Mutating an antibody against a PIN domain nuclease

The surface this antibody Fv covers is a patchwork of helices and loops, with leucines lying among acidic and basic side chains. It belongs to the PIN domain nuclease of a toxin-antitoxin system from Longimicrobium. All structures and binding outcomes here are computed, not measured.

Target sequence: MNRVLLDTHTFLWLTLEDGRLSSAARAMIDAEDTRALVSIVSLWEIGIKSGIGKLDLPDDFDSFVAAELRKRAIAILDLELAHVYRVHALPLHHRDPFDRMLVAQSLAEGIPVVGRDRELDAYGVDRRW

Starting antibody: VH: EVQLQESGAELMKPGASVKISCKATGYTYLLLSVEWIKQRPGHSLEWIGEIDVFFNEAYYNEKVKGKVTFTADASSNTAYMQLSSLTSEDSAVYYCARHFGGRIYWGQGTTLTVSS VL: DIELTQSPATLSVTPGDSVSLSCRASQSIGKDLHWYQQKSHESPRLLIKYASELVSGIPSRFSGSGSGTDFTLSINSVETEDFGVYFCQQKLEYPLTFGGGTKLDIK

Predicted complex (target, then binder):
Amino acid sequence: MNRVLLDTHTFLWLTLEDGRLSSAARAMIDAEDTRALVSIVSLWEIGIKSGIGKLDLPDDFDSFVAAELRKRAIAILDLELAHVYRVHALPLHHRDPFDRMLVAQSLAEGIPVVGRDRELDAYGVDRRW
Amino acid sequence: EVQLQESGAELMKPGASVKISCKATGYTYLLLSVEWIKQRPGHSLEWIGEIDVFFNEAYYNEKVKGKVTFTADASSNTAYMQLSSLTSEDSAVYYCARHFGGRIYWGQGTTLTVSS
Amino acid sequence: DIELTQSPATLSVTPGDSVSLSCRASQSIGKDLHWYQQKSHESPRLLIKYASELVSGIPSRFSGSGSGTDFTLSINSVETEDFGVYFCQQKLEYPLTFGGGTKLDIK
């Protein structure tokens, strides 16, 4: 079973059916031998921004997350102490702290990231798009 | 039903600035990003860029760098595009567009005329 | 920037004819190509997403095919309401780009 980590953009574009999601990303996420993961950090960012009105979701936050994870068989990648250690060791490329944690999780777990942001390539992640 | 309502037609002089609005109506749980597209008479569609309110990110076509600024007001569900230092080449119809539910919703278009 | 070349520029047909419109990308874009219809004085309308996926509510006489660099929009038995301009768009990478359009005219 191949695991892929969705960045926050990819998770939102997938769950909101946004056309900015690339065809290759769609195919990879839907592949029979692939398990898509979303970071708990991404869900935290979404929860924060929904709660302060920066994002209107189709349902309340809890219901939206539960339904979309179940519907698409997406697993949560929890935050581990090893991920925190890894983010501390990352080079300084002036990145959003949410993105830096996703990079750290990807590198620590050896999991490719599905994401459009080419700036992640500077960290040496296996970025797919 | 989702509707994108753009601000009305504008007649402007060269050198001025204009701000075009795009308000989403018809539902209460949506979101997020707006694309802007230019169409000059007899020309194809030209992607100007997009703003993503959730990520607070704006992406501009390099061809419009320095001419265009995107902003948004989430509380009014309205996106804005400001064009500065207007010239006759800015005369066009400007559309806003937004993805949702496997569809794209388009504003009715804002006609901008820049004449000396 | 990824350039999209549409051909022919104009296509004149009689209602009932079947037609194919071409869009060629300057580099591979996988299936990240989308087709729009624009009738006179109207906003564009999305017909086909991801090269071949028919959008809900679009008549089944429209279909799309292709991947990589060569794409085709087909209209089986053109109706009078189908006359207008057709654009392809790539959404793989910024800046997003459109083709020059194919005008479908009545013969």

Residues are numbered sequentially along each chain, not by an antibody scheme. Antibody residues are marked heavy or light. Each candidate is made from the best design so far, the incumbent, and compared with it.

1. Heavy Leu31 only grazes target Asp56, and the backbone of light Lys31 hydrogen-bonds to target Ser23. Does heavy L31R/light K31N strengthen the antibody's hold? Prediction: No, binding gets weaker, and the starting design remains the incumbent. Heavy Arg31 rests against target Leu55, and light Asn31 keeps the backbone bond. A charge beside leucine may be unwelcome, but the two mutations cannot be judged separately.

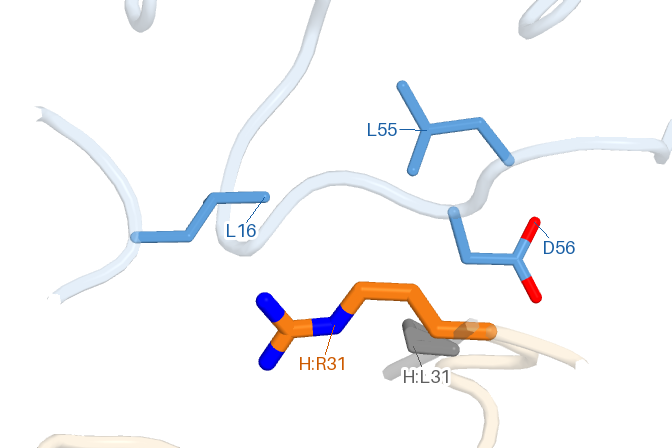
Heavy L31R near target Leu16, Leu55 and Asp56, with the old side chain gray, the new one orange and target residues blue. Only one of the repeated predictions is pictured each time, with dashes for its possible hydrogen bonds; the text follows the consensus of the predictions, so the two can differ.

2. Heavy Phe55 lies against target Thr8, His9 and Leu12, while light Gly30 brushes target Ser23. Does heavy F55K/light G30N gain or lose affinity? Prediction: It gains affinity and becomes the incumbent. Heavy Lys55 keeps contact with target His9 and forms salt bridges with Glu45, Asp96 and Asp99, although the target's like-charged Lys49 is close. Heavy Asp52 replaces heavy Glu57 in hydrogen-bonding to His9. Light Asn30 makes only glancing contacts, so charge pairing is the likelier cause, though neither mutation is tested alone.

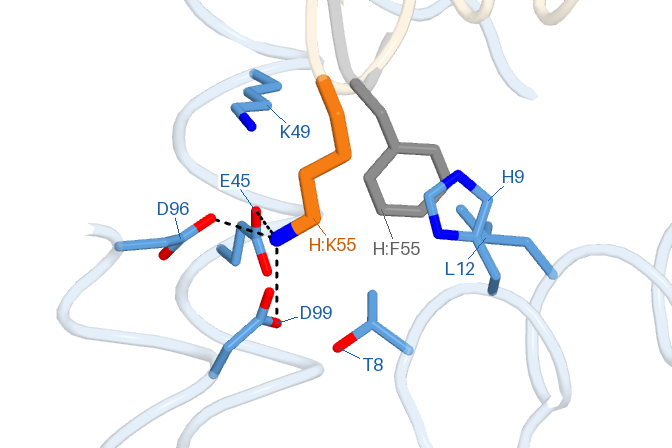
Heavy F55K with target His9, Glu45, Lys49, Asp96 and Asp99.

3. Light Tyr94 leans on target Arg116 and hydrogen-bonds to it. Is light Y94W a gain or a loss for binding? Prediction: Seemingly neither, so the incumbent stays. Tryptophan keeps the packing without the hydrogen bond, suggesting that this bond adds little.

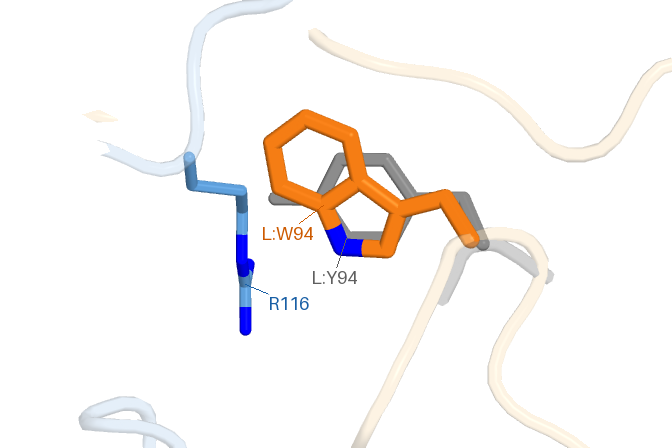
Light Y94W beside target Arg116.

4. Heavy Leu30, in CDR-H1, sits against target Gly53, Leu55 and Asp56. What does heavy L30G do to binding? Prediction: Binding becomes stronger, and the mutation is carried forward. The side-chain contacts give way to a backbone-to-backbone hydrogen bond with target Asp56. Glycine, small and flexible, probably lets the two loops settle together more comfortably.

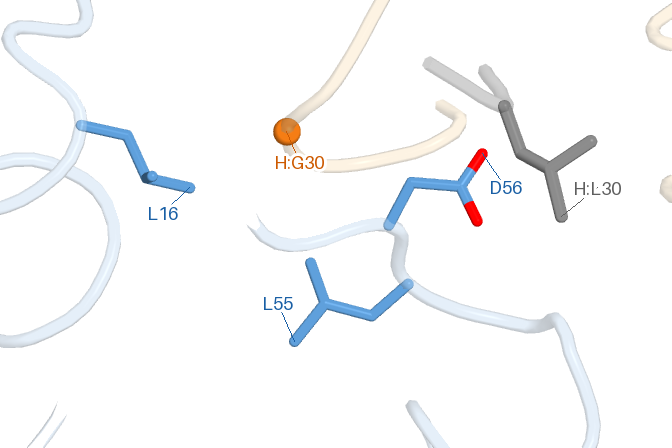
Heavy L30G near target Leu16, Leu55 and Asp56, with the old binder laid onto the new pose.

5. Heavy Val53, in CDR-H2, touches target Lys54. Does heavy V53L tighten the grip? Prediction: No, binding stays roughly where it was, and valine is kept. Leucine, though larger, hardly reaches Lys54, so this contact seems to matter little.

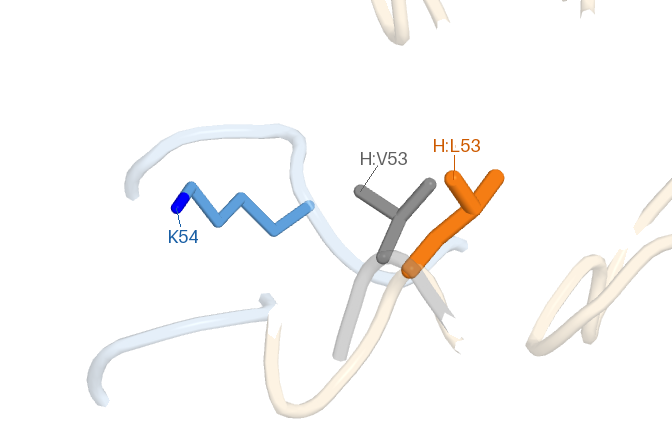
Heavy V53L beside target Lys54.

6. Light Asp32 nestles against target Ser22 and Ser23, hydrogen-bonding to both the backbone and side chain of Ser23. Does light D32L gain or lose affinity? Prediction: It loses a great deal of affinity, and the incumbent stands. The candidate has no reliable modelled pose, so its contacts are unknown. Leucine's side chain cannot accept hydrogen bonds and would presumably leave this polar spot without a partner.

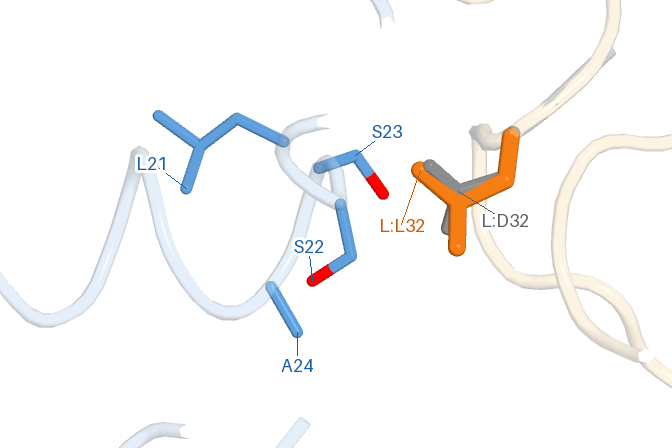
Light D32L near target Leu21, Ser22, Ser23 and Ala24, with the variant laid onto the earlier design's pose.

7. Heavy Leu32 rests on target Lys54. Is heavy L32K a gain or a loss? Prediction: Seemingly a gain, and it joins the incumbent. Lysine lies along target Lys54 and Leu55, hydrogen-bonds to the backbone of Gly53 and forms a salt bridge with Asp56. Its hydrocarbon stem apparently does leucine's job while its charged tip adds polar contacts, outweighing a lost hydrogen bond between heavy Ser33 and target Arg20.

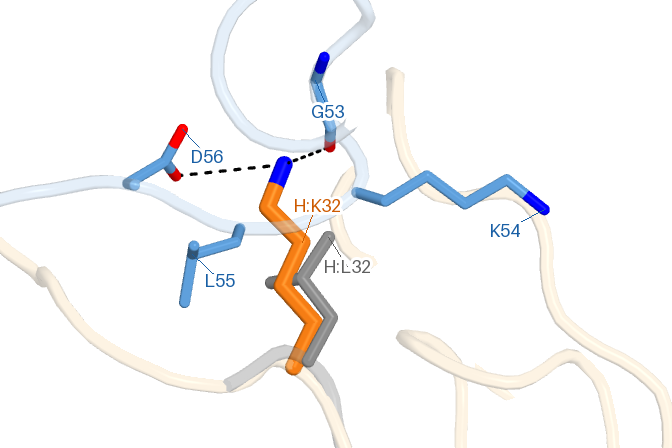
Heavy L32K with target Gly53, Lys54, Leu55 and Asp56.

8. Heavy Phe54 fits among target Thr8, Leu12, Glu45, Ile46, Lys49 and Leu55, and its backbone hydrogen-bonds to Lys49. What consequence does heavy F54K have? Prediction: Binding becomes much weaker, so phenylalanine stays. No trustworthy pose emerges. The likely trouble is that lysine removes the ring from a largely hydrophobic pocket and brings another positive charge near target Lys49.

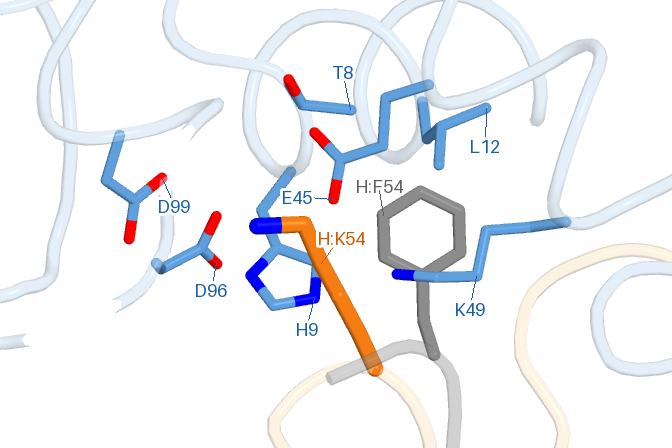
Heavy F54K near target Thr8, Leu12, Glu45 and Lys49.

9. Heavy Ser33 now only skims target Arg20. Does heavy S33T strengthen the hold? Prediction: No, binding is about the same, and the incumbent is retained. Threonine packs against Arg20 and hydrogen-bonds to it, and the backbone of light Lys91 bonds to target Arg116. However, heavy Glu50 loses its salt bridge with Arg20, and heavy Lys32 its packing on target Leu55. The exchanges appear to cancel.

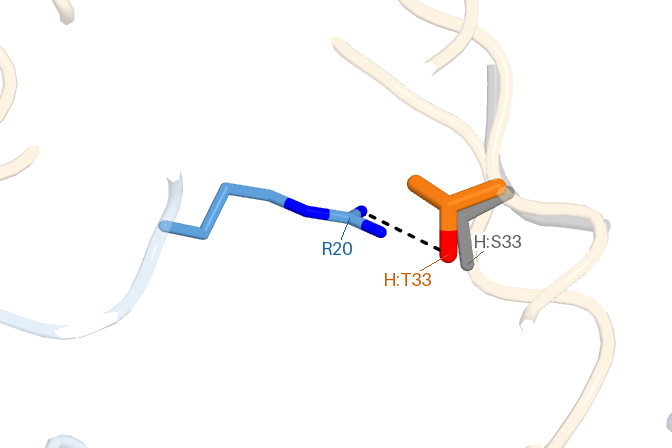
Heavy S33T beside target Arg20.

10. Heavy Gly30 makes its backbone bond with target Asp56, and light Lys91 scarcely meets target Gly19. Does heavy G30I/light K91I gain or lose affinity? Prediction: It loses affinity by a wide margin, and neither mutation is kept. Heavy Ile30 preserves the backbone bond, and the backbone of light Ile91 bonds to target Arg116. Heavy Leu31 shifts from target Leu12 to Leu16, while heavy Ser33 and His99 gain hydrogen bonds to target Arg20 and Asp18, respectively. These contacts do not explain the loss, and either mutation could be responsible.

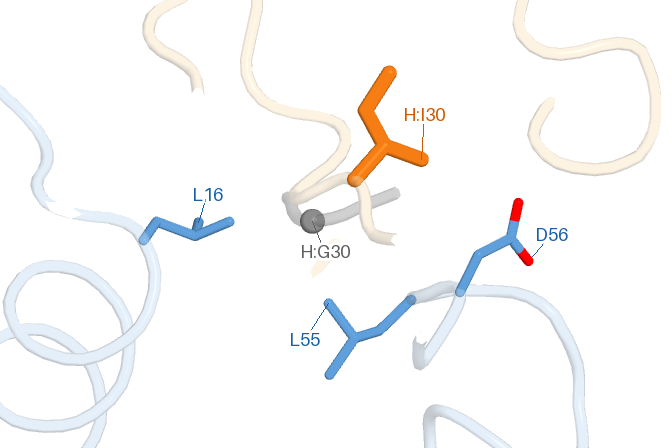
Heavy G30I near target Leu16, Leu55 and Asp56.

11. Heavy Gly30 meets target Asp56 through backbone alone. Is heavy G30T a gain or a loss? Prediction: Seemingly a loss, so glycine remains. The backbone bond survives, while heavy Tyr29 moves from target Leu16 to Leu57. The bond alone therefore cannot account for glycine's advantage; a side chain here may disturb how the loop sits.

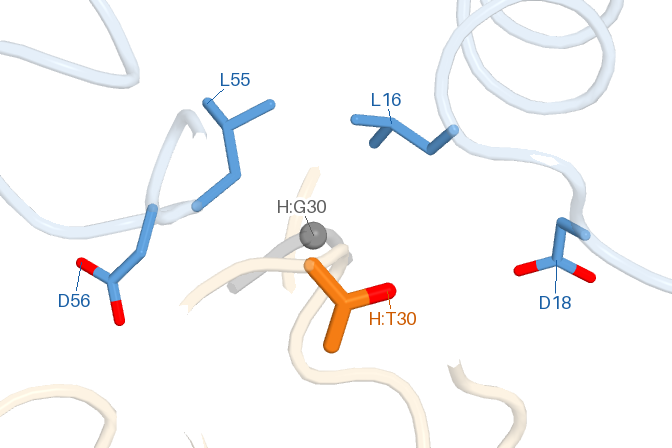
Heavy G30T near target Leu16, Asp18, Leu55 and Asp56.

12. Heavy Ala58 has no lasting target contact, and light Tyr94 packs and hydrogen-bonds with target Arg116. How does heavy A58S/light Y94Q affect binding? Prediction: Binding is essentially unchanged, and so is the incumbent. Heavy Ser58 also makes no steady contact, and light Gln94 only brushes Arg116. Heavy Glu50 gains a salt bridge with that arginine, which may compensate.

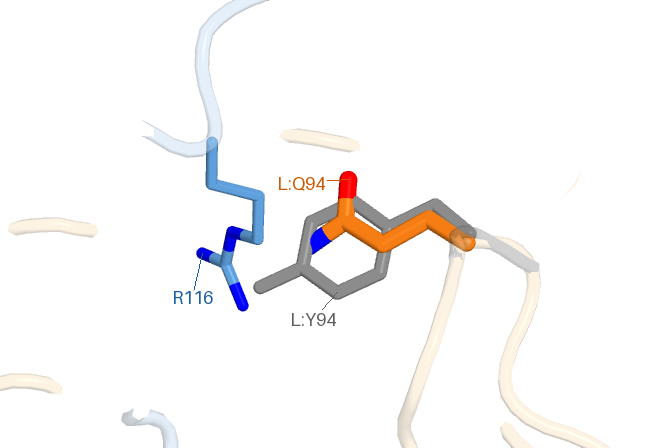
Light Y94Q beside target Arg116.

13. Heavy Tyr29 spreads over target Leu16, Asp56 and Pro58. Does heavy Y29N improve the hold? Prediction: No, binding stays about level, and tyrosine is retained. Asparagine keeps only the Pro58 contact, so the ring's wider reach seems dispensable.

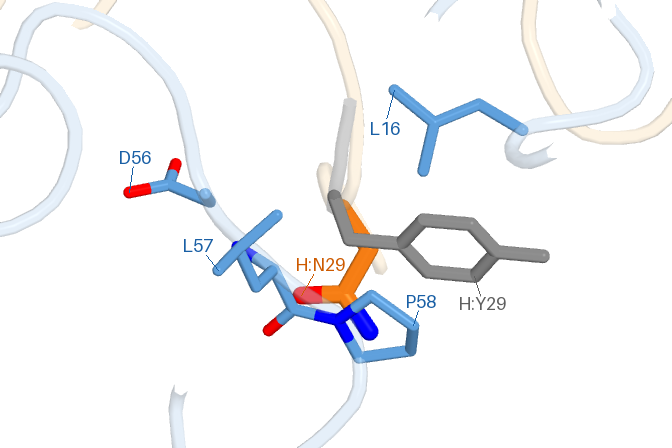
Heavy Y29N near target Leu16, Asp56, Leu57 and Pro58.

14. Heavy Gly30 still pairs with the backbone of target Asp56. Does heavy G30Y gain or lose affinity? Prediction: It loses affinity, and the incumbent holds. Tyrosine keeps the bond and covers target Leu16, Leu57 and Pro58, but heavy Tyr29 loses its contacts with Leu16, Asp56 and Pro58. New contacts from heavy Leu31 to target Leu16 and from the light Leu92 backbone to target Trp129 do not offset the loss. The added ring seems to displace its neighbour, again suggesting that a side chain here upsets the loop.

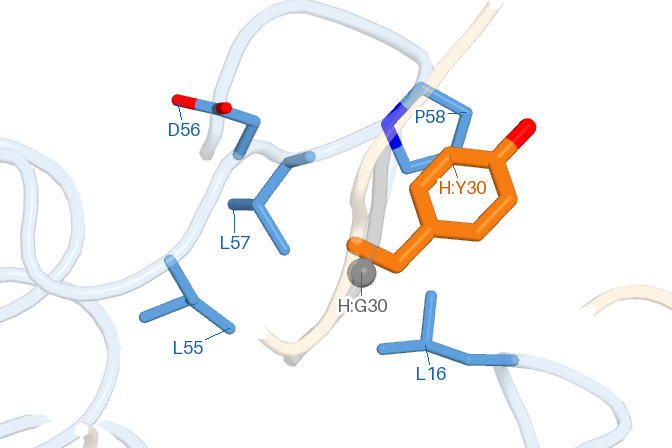
Heavy G30Y near target Leu16, Leu55, Asp56, Leu57 and Pro58.

The best design is candidate 7, carrying heavy L30G/L32K/F55K and light G30N. It is predicted to bind far better than the starting antibody, with a confidently modelled interface.

Final sequence: VH: EVQLQESGAELMKPGASVKISCKATGYTYGLKSVEWIKQRPGHSLEWIGEIDVFKNEAYYNEKVKGKVTFTADASSNTAYMQLSSLTSEDSAVYYCARHFGGRIYWGQGTTLTVSS VL: DIELTQSPATLSVTPGDSVSLSCRASQSINKDLHWYQQKSHESPRLLIKYASELVSGIPSRFSGSGSGTDFTLSINSVETEDFGVYFCQQKLEYPLTFGGGTKLDIK

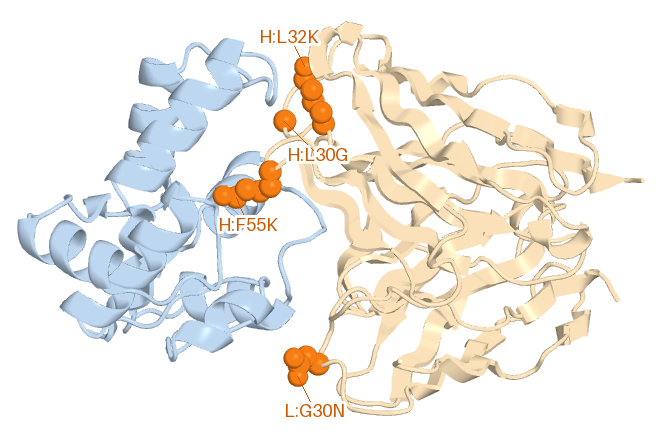
The whole final complex, with the target pale blue, the binder pale orange and side chains that differ from the start as orange spheres.

Against this target, the predictions favor two anchors: an aromatic ring at heavy 54, in the pocket lined by target Leu12, Ile46 and Leu55, and aspartate at light 32, hydrogen-bonded to target Ser23. They favor lysine where it reaches acidic partners: at heavy 32, facing target Asp56, and probably at heavy 55, facing target Glu45, Asp96 and Asp99. At heavy 30, glycine does better than every alternative tried.

Around these, heavy Glu50, light Glu53 and light Glu93 pair with target Arg20, Arg26 and Arg118, respectively, though their importance is untested. Heavy 29, 33 and 53 and light 94 tolerate the substitutions tried, with no predicted gain. The things to avoid are a charge in the hydrophobic pocket, a nonpolar side chain against the target's serine loop, and added bulk at heavy 30, even when it brings new contacts.